User: The target is an archaeal carboxymuconolactone decarboxylase-like domain-containing protein, possibly a single domain of it: MPAKYRELIGLAVAANIKCPYCQLFHTGTAKLHGASDEEQAELYFLASFTARWSSMLHAQHYDYDQFAKELAKIAEHLHK

The starting minibinder is: HKKELLKVKEEQKEEAKKLAEKVRGSKKAKRVIRRLSRYERDLLIDIKRFIEEEIKESDDEEENEQRRKLVLMLELNIEINEFLIKILEAMN

Predicted complex (target, then binder):
Amino acid sequence: MPAKYRELIGLAVAANIKCPYCQLFHTGTAKLHGASDEEQAELYFLASFTARWSSMLHAQHYDYDQFAKELAKIAEHLHK
Amino acid sequence: HKKELLKVKEEQKEEAKKLAEKVRGSKKAKRVIRRLSRYERDLLIDIKRFIEEEIKESDDEEENEQRRKLVLMLELNIEINEFLIKILEAMN
């Protein structure tokens, strides 16, 4: 995995654990390895998507086994 | 005094350059977010319709209760993306 993507992964983790020290470090090192503004925007979109869906599923006490069943059906539907 | 005024003007000019660079990068980020939001909206609409058909085709009320929770989450996320798209289009 190229260093740019390793640091972008670290930045996504930092954003979700809300660690400002980690955010500063990974933002700087990702840019050092050529991360663009567009790549960081996509990263923030994905990090927020994951956090939003995690919070919504937990708030609904959604059943994990039911989630796995529906996800498999959704994946089959989208693959068609 | 005149020397001090020129220093302040030069500092203000440099801050304007830094702001212009930030705004230019921000416009690119806005375009990416708008494109991703449109893609997510359209995807979630398709998924929502699929789950709604599952509810119609099933007599399993326990599963349908869970499916209705999922439909609600899909609806809220579709609305969030619609709102974001409209804001970003107005800024274009």

What is the site like?

Reply: It is mostly helical, with hydrophobic target residues such as F45, W53, M56, Y62 and I74 among charged ones such as R52, E70 and K73. All structures and binding effects here are computed, and none is measured.

User: What do the binder mutations I33V, M73I and N81D do?

Reply: Predicted binding is improved, and this variant becomes the current lead. The start has no reliable placement, but now I73, on the binder's third helix, nestles against target W53, M56, L57 and Q60, a plausible home for a branched hydrophobe. V33 grazes target F45, and D81 has no lasting partner. No single mutation can take the credit.

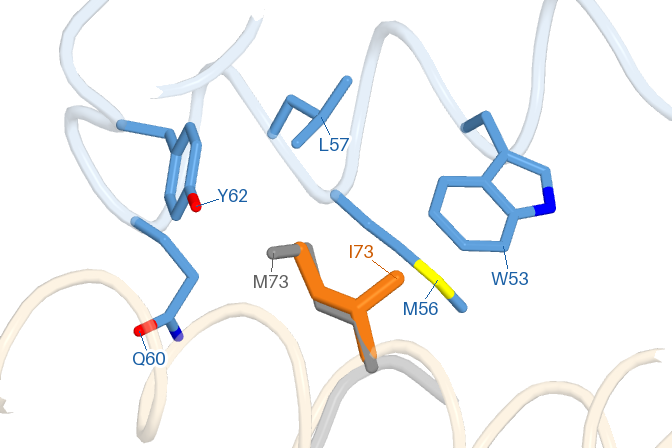
M73I is shown near target W53, M56, L57 and Q60, with the old side chain gray, the new one orange and target residues blue. Throughout, dashed lines are the polar contacts of just the one model drawn; the text follows the consensus of the predictions, so the two can differ.

User: And D46Y, E54W and L70F?

Reply: They come out far behind in the prediction, with no dependable binding mode. In the lead, D46 hydrogen-bonds to target H77, E54 pairs with target K73, and L70 rests on target W53, Y62 and E70. The aromatics may erase polar links or crowd the interface.

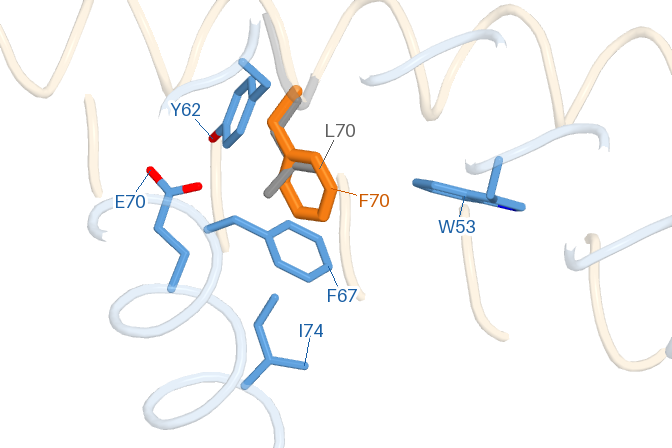
L70F is shown with target W53, Y62 and E70.

User: What about N77V?

Reply: It ranks lower, and its placement is uncertain. N77, on the third helix, hydrogen-bonds to target R52 and W53. Valine's side chain cannot do that, which probably explains the loss.

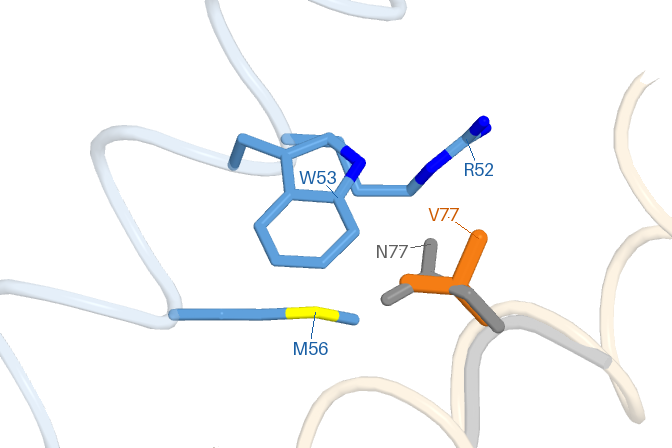
N77V is shown with target R52, W53 and M56.

User: How do I51L, E63L and K69M fare?

Reply: Predicted binding is sharply reduced, and the docking becomes unreliable. In the lead, I51 meets target E70 and I74, while E63 is peripheral. K69 lies against target Y62 and hydrogen-bonds to the backbone of target Q60, a bond methionine cannot supply. That is one possible cause.

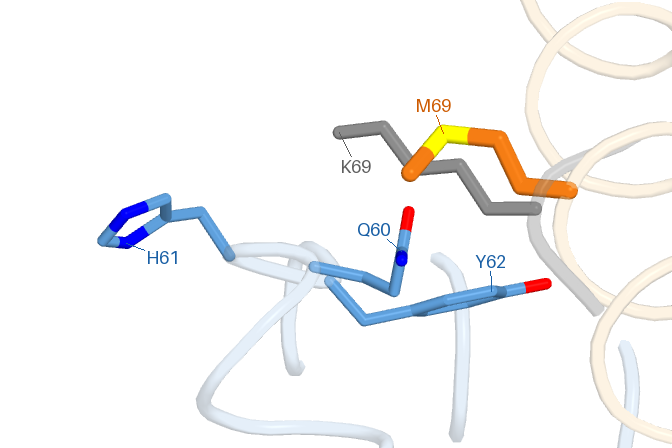
K69M is shown with target Q60, H61 and Y62.

User: What about E40P, I47L and E63D?

Reply: This variant ranks far lower, with no clear placement. E40, on the second helix, lies across target F45 and F49 and forms a salt bridge with target R52. Proline removes the charge and may distort the helix. Leucine could also alter the fit of I47 against target I74 and L78.

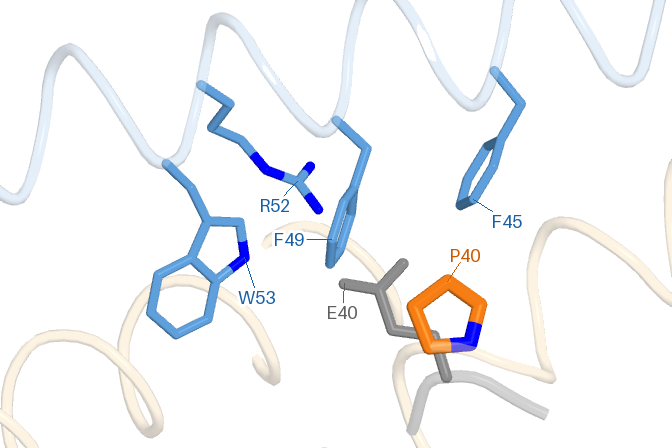
E40P is shown with target F45, F49, R52 and W53.

User: And E40Q, Q66F and R67P?

Reply: They are predicted to diminish binding, leaving the complex ill-defined. Binder E40 and R67 give up the charges that pair with target R52 and E70. Binder Q66, which hydrogen-bonds to the backbone of target D63, becomes aromatic, and the proline may strain the third helix.

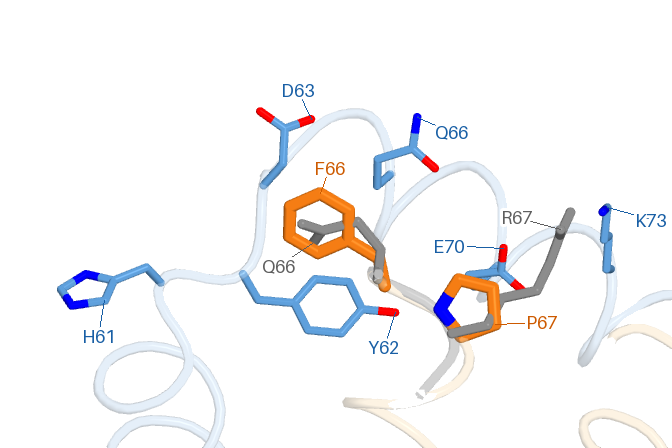
Q66F and R67P are shown with target Y62, D63, Q66, E70 and K73.

User: What do F50E, E54Q and E63P do?

Reply: The variant is predicted to bind far more weakly, and it finds no convincing position. F50, on the second helix, covers target K73, I74 and H77, and glutamate seems a poor substitute for that ring. E54Q also removes a salt bridge to target K73, while E63P puts proline in a helix.

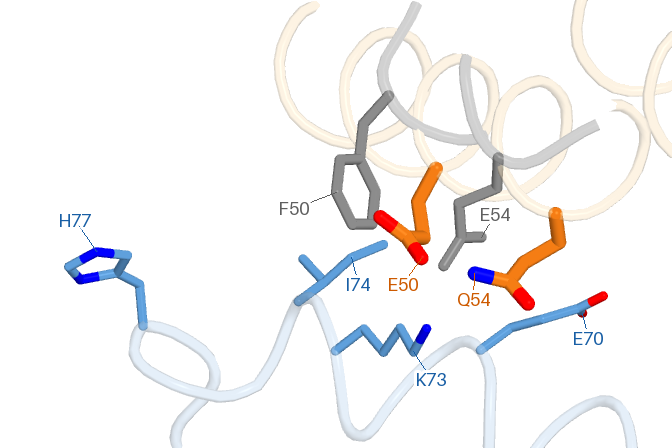
F50E and E54Q are shown with target E70, K73, I74 and H77.

User: And L72V?

Reply: Predicted binding is essentially unchanged, so the lead stays. Both side chains only brush target Q60, suggesting that size matters little at this edge.

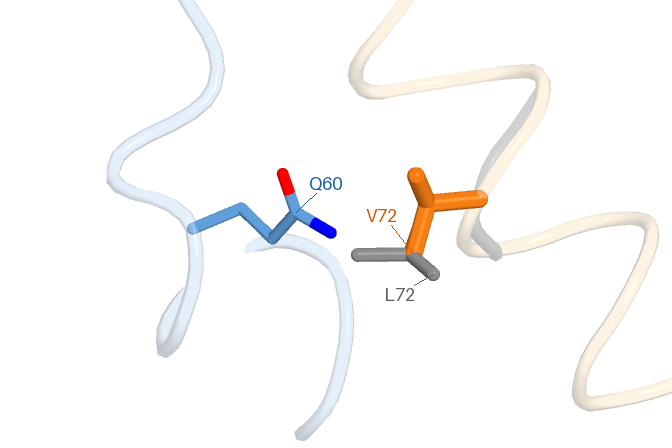
L72V is shown with target Q60.

User: What about R67A?

Reply: It comes out far behind in the prediction, with no trustworthy placement. R67, on the third helix, forms a salt bridge with target E70, despite the like charge of target K73 nearby. Alanine is probably too short and nonpolar to engage that glutamate.

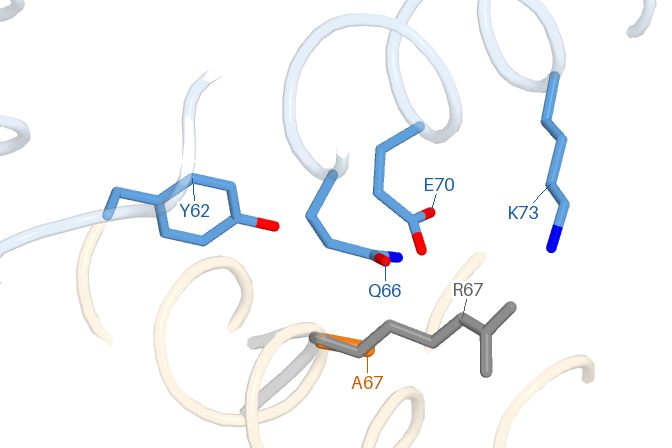
R67A is shown with target Y62, Q66, E70 and K73.

User: How about V33I, E40K and D46N?

Reply: Predicted binding is reduced, and the arrangement becomes uncertain. E40K sets a positive charge where target R52 had an acidic partner, so repulsion is plausible. D46N neutralizes the partner of target H77, and V33I restores the starting residue near target F45. Their effects cannot be separated.

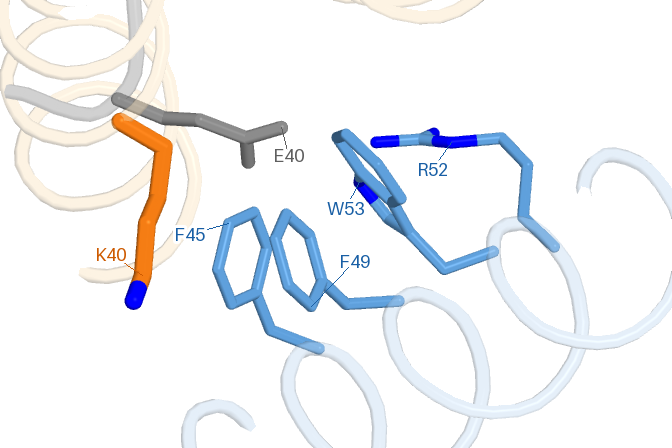
E40K is shown with target F45, F49, R52 and W53.

User: And R34K, Y39E and E75Q?

Reply: The variant ranks about level with the lead and is not kept. None of these positions holds onto the target before or after, which likely explains the tolerance. Binder I51 loses contact with target E70 at no evident cost.

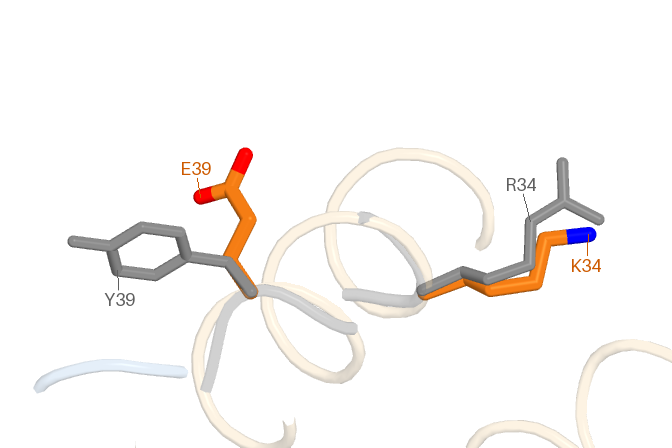
R34K and Y39E are shown, with no target residue close enough to draw.

User: What does I73Y do?

Reply: It is predicted to bind more weakly, without a settled position. Tyrosine's long, polar-tipped ring may not fit where isoleucine sits among target W53, M56, L57 and Q60.

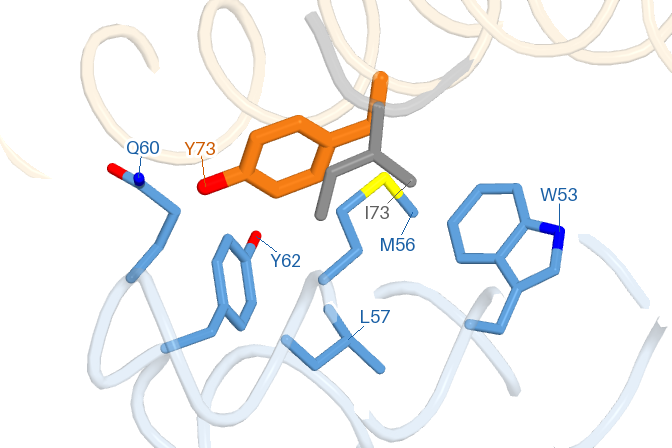
I73Y is shown with target W53, M56, L57 and Q60.

User: And K28N, L43V and L70I?

Reply: These rank lower, and the docking is doubtful. In the lead, K28 touches target E38, L43 reaches target L78, and L70 meets target W53, Y62 and E70. Shorter or differently branched side chains may loosen those fits.

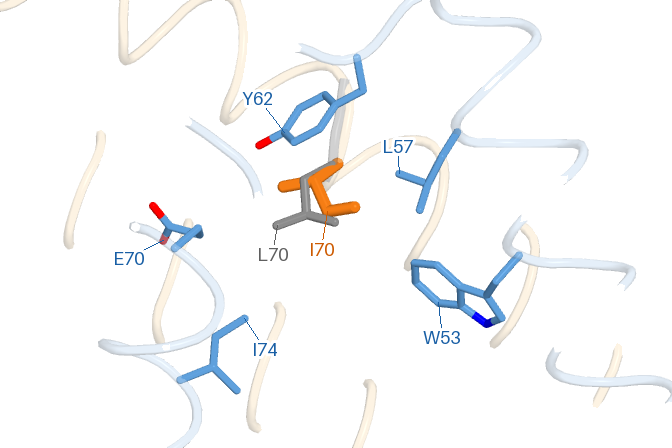
L70I is shown with target W53, Y62 and E70.

User: What about L36H?

Reply: It is predicted to boost binding greatly and becomes the current lead. On the second helix, histidine touches target E42 and F45 just as leucine does, so local contacts do not explain the gain. The new contacts are on the binder's first helix, where E4 meets target A59 and L5 meets target M56 and Q60.

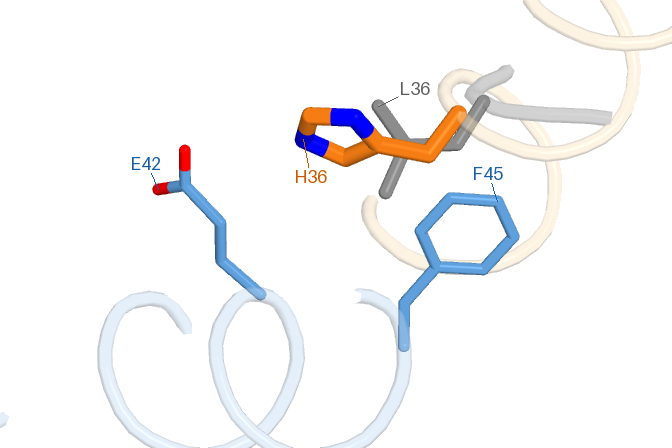
L36H is shown with target E42 and F45.

User: How do Q12E, H36L and Q66Y fare?

Reply: Predicted binding is greatly reduced. Binder Q12 rests against target R52, but E12 makes no lasting contact despite its complementary charge. L36 keeps the same partners, and Y66 retains a backbone hydrogen bond to target Y62 while adding contact with target D63. Binder E4 and L5 lose their contacts, so a looser first helix may be responsible.

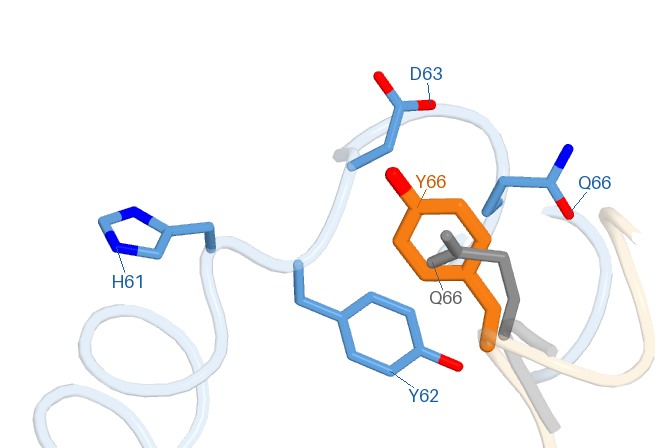
Q66Y is shown with target Y62, D63 and Q66.

User: And L74F?

Reply: It ranks far lower, with no reliable placement. L74, on the third helix, leans on target W53, and a larger ring may be hard to accommodate in this particular design.

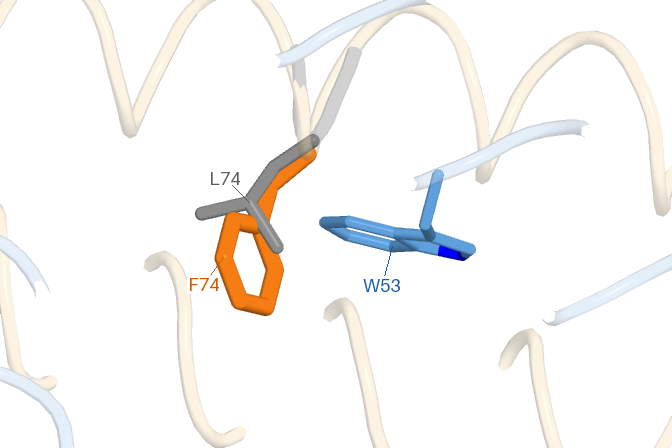
L74F is shown with target W53.

User: What about K9Y, H36L and L74F?

Reply: This variant comes out ahead in the prediction and becomes the current lead. K9 has no regular partner, whereas Y9 lies against target M56, a good match for an aromatic ring. Binder H1 gains target Q60, and binder L5 and V8 gain target A59. L36 and F74 keep their predecessors' partners, while binder I51 and L70 lose target I74 and W53, respectively. A better-seated first helix may be what makes L36 and F74 acceptable, but K9Y is never tried alone.

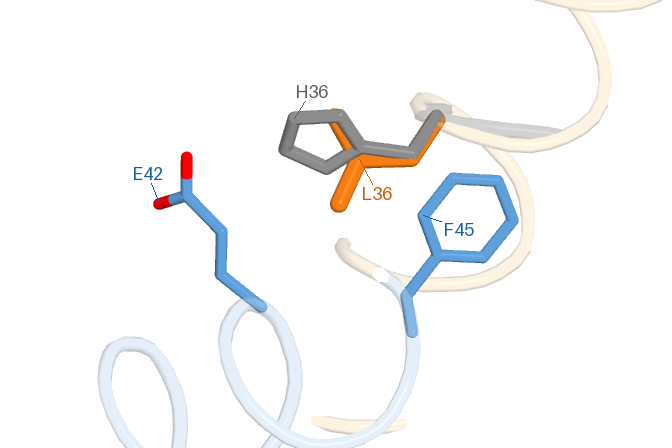
H36L is shown with target E42 and F45.

User: And E4D, E40M and D81P?

Reply: They are predicted to diminish binding. In the current lead, E40 and D81 both form salt bridges with target R52, and both bridges disappear. M40 still covers target F45 and F49 but lacks the hydrogen bond to target W53. The shorter D4 only skims target A59, and binder H1, L5 and V8 lose their recent gains. Any of these losses could contribute.

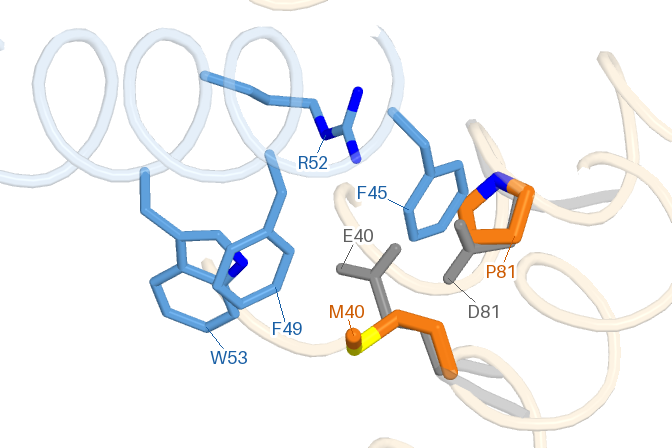
E40M and D81P are shown with target F45, F49, R52 and W53.

User: What does R67Q do?

Reply: Predicted binding is about the same, and the lead stays. Glutamine replaces the salt bridge to target E70 with a hydrogen bond and avoids the like charge near target K73, while a few contacts shift elsewhere. Taken with R67A in an earlier lead, this suggests that reaching target E70 matters more than carrying a charge.

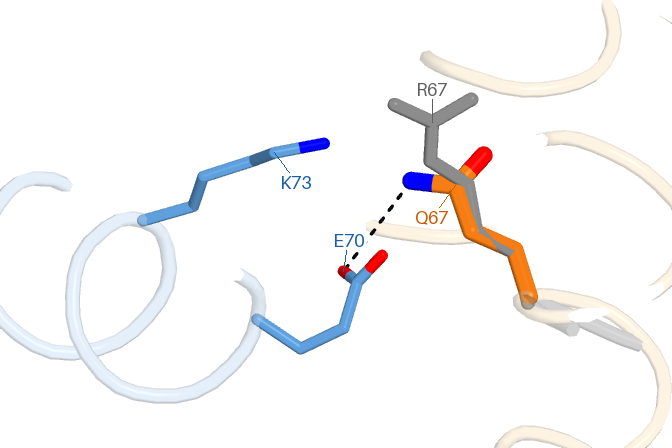
R67Q is shown with target E70 and K73.

User: Which design ranks highest overall?

Reply: The one carrying K9Y, I33V, M73I, L74F and N81D, with position 36 back to leucine. It ranks far above the start and has a confidently predicted interface.

Its sequence is: HKKELLKVYEEQKEEAKKLAEKVRGSKKAKRVVRRLSRYERDLLIDIKRFIEEEIKESDDEEENEQRRKLVLIFELNIEIDEFLIKILEAMN

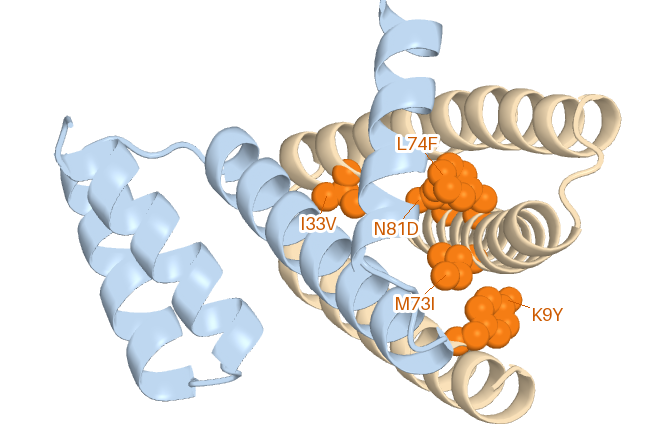
The whole final complex is shown with the target pale blue, the binder pale orange and side chains that differ from the start as orange spheres.

User: What does this target want from a binder?

Reply: The predictions favor hydrophobic cover for target W53, M56 and A59, supplied by binder I73 and F74 on the third helix and L5, V8 and Y9 on the first. Binder L70 covers target Y62, while L43, I47 and F50 cover the stretch from target K73 to L78. Around target R52 they favor acids at binder 40 and 81 and a hydrogen-bonding asparagine at 77. Binder 67 appears to need a long polar side chain that reaches target E70. Many of these preferences rest on contacts and grouped mutations, so they are tentative.

The predictions disfavor alanine at binder 67, valine at 77 and tyrosine at 73, and every variant with a new helical proline or without E40 ranks lower. Binder positions 34, 39, 72 and 75 tolerate the changes tried, while the best choices at 36 and 74 seem to depend on the rest of the binder.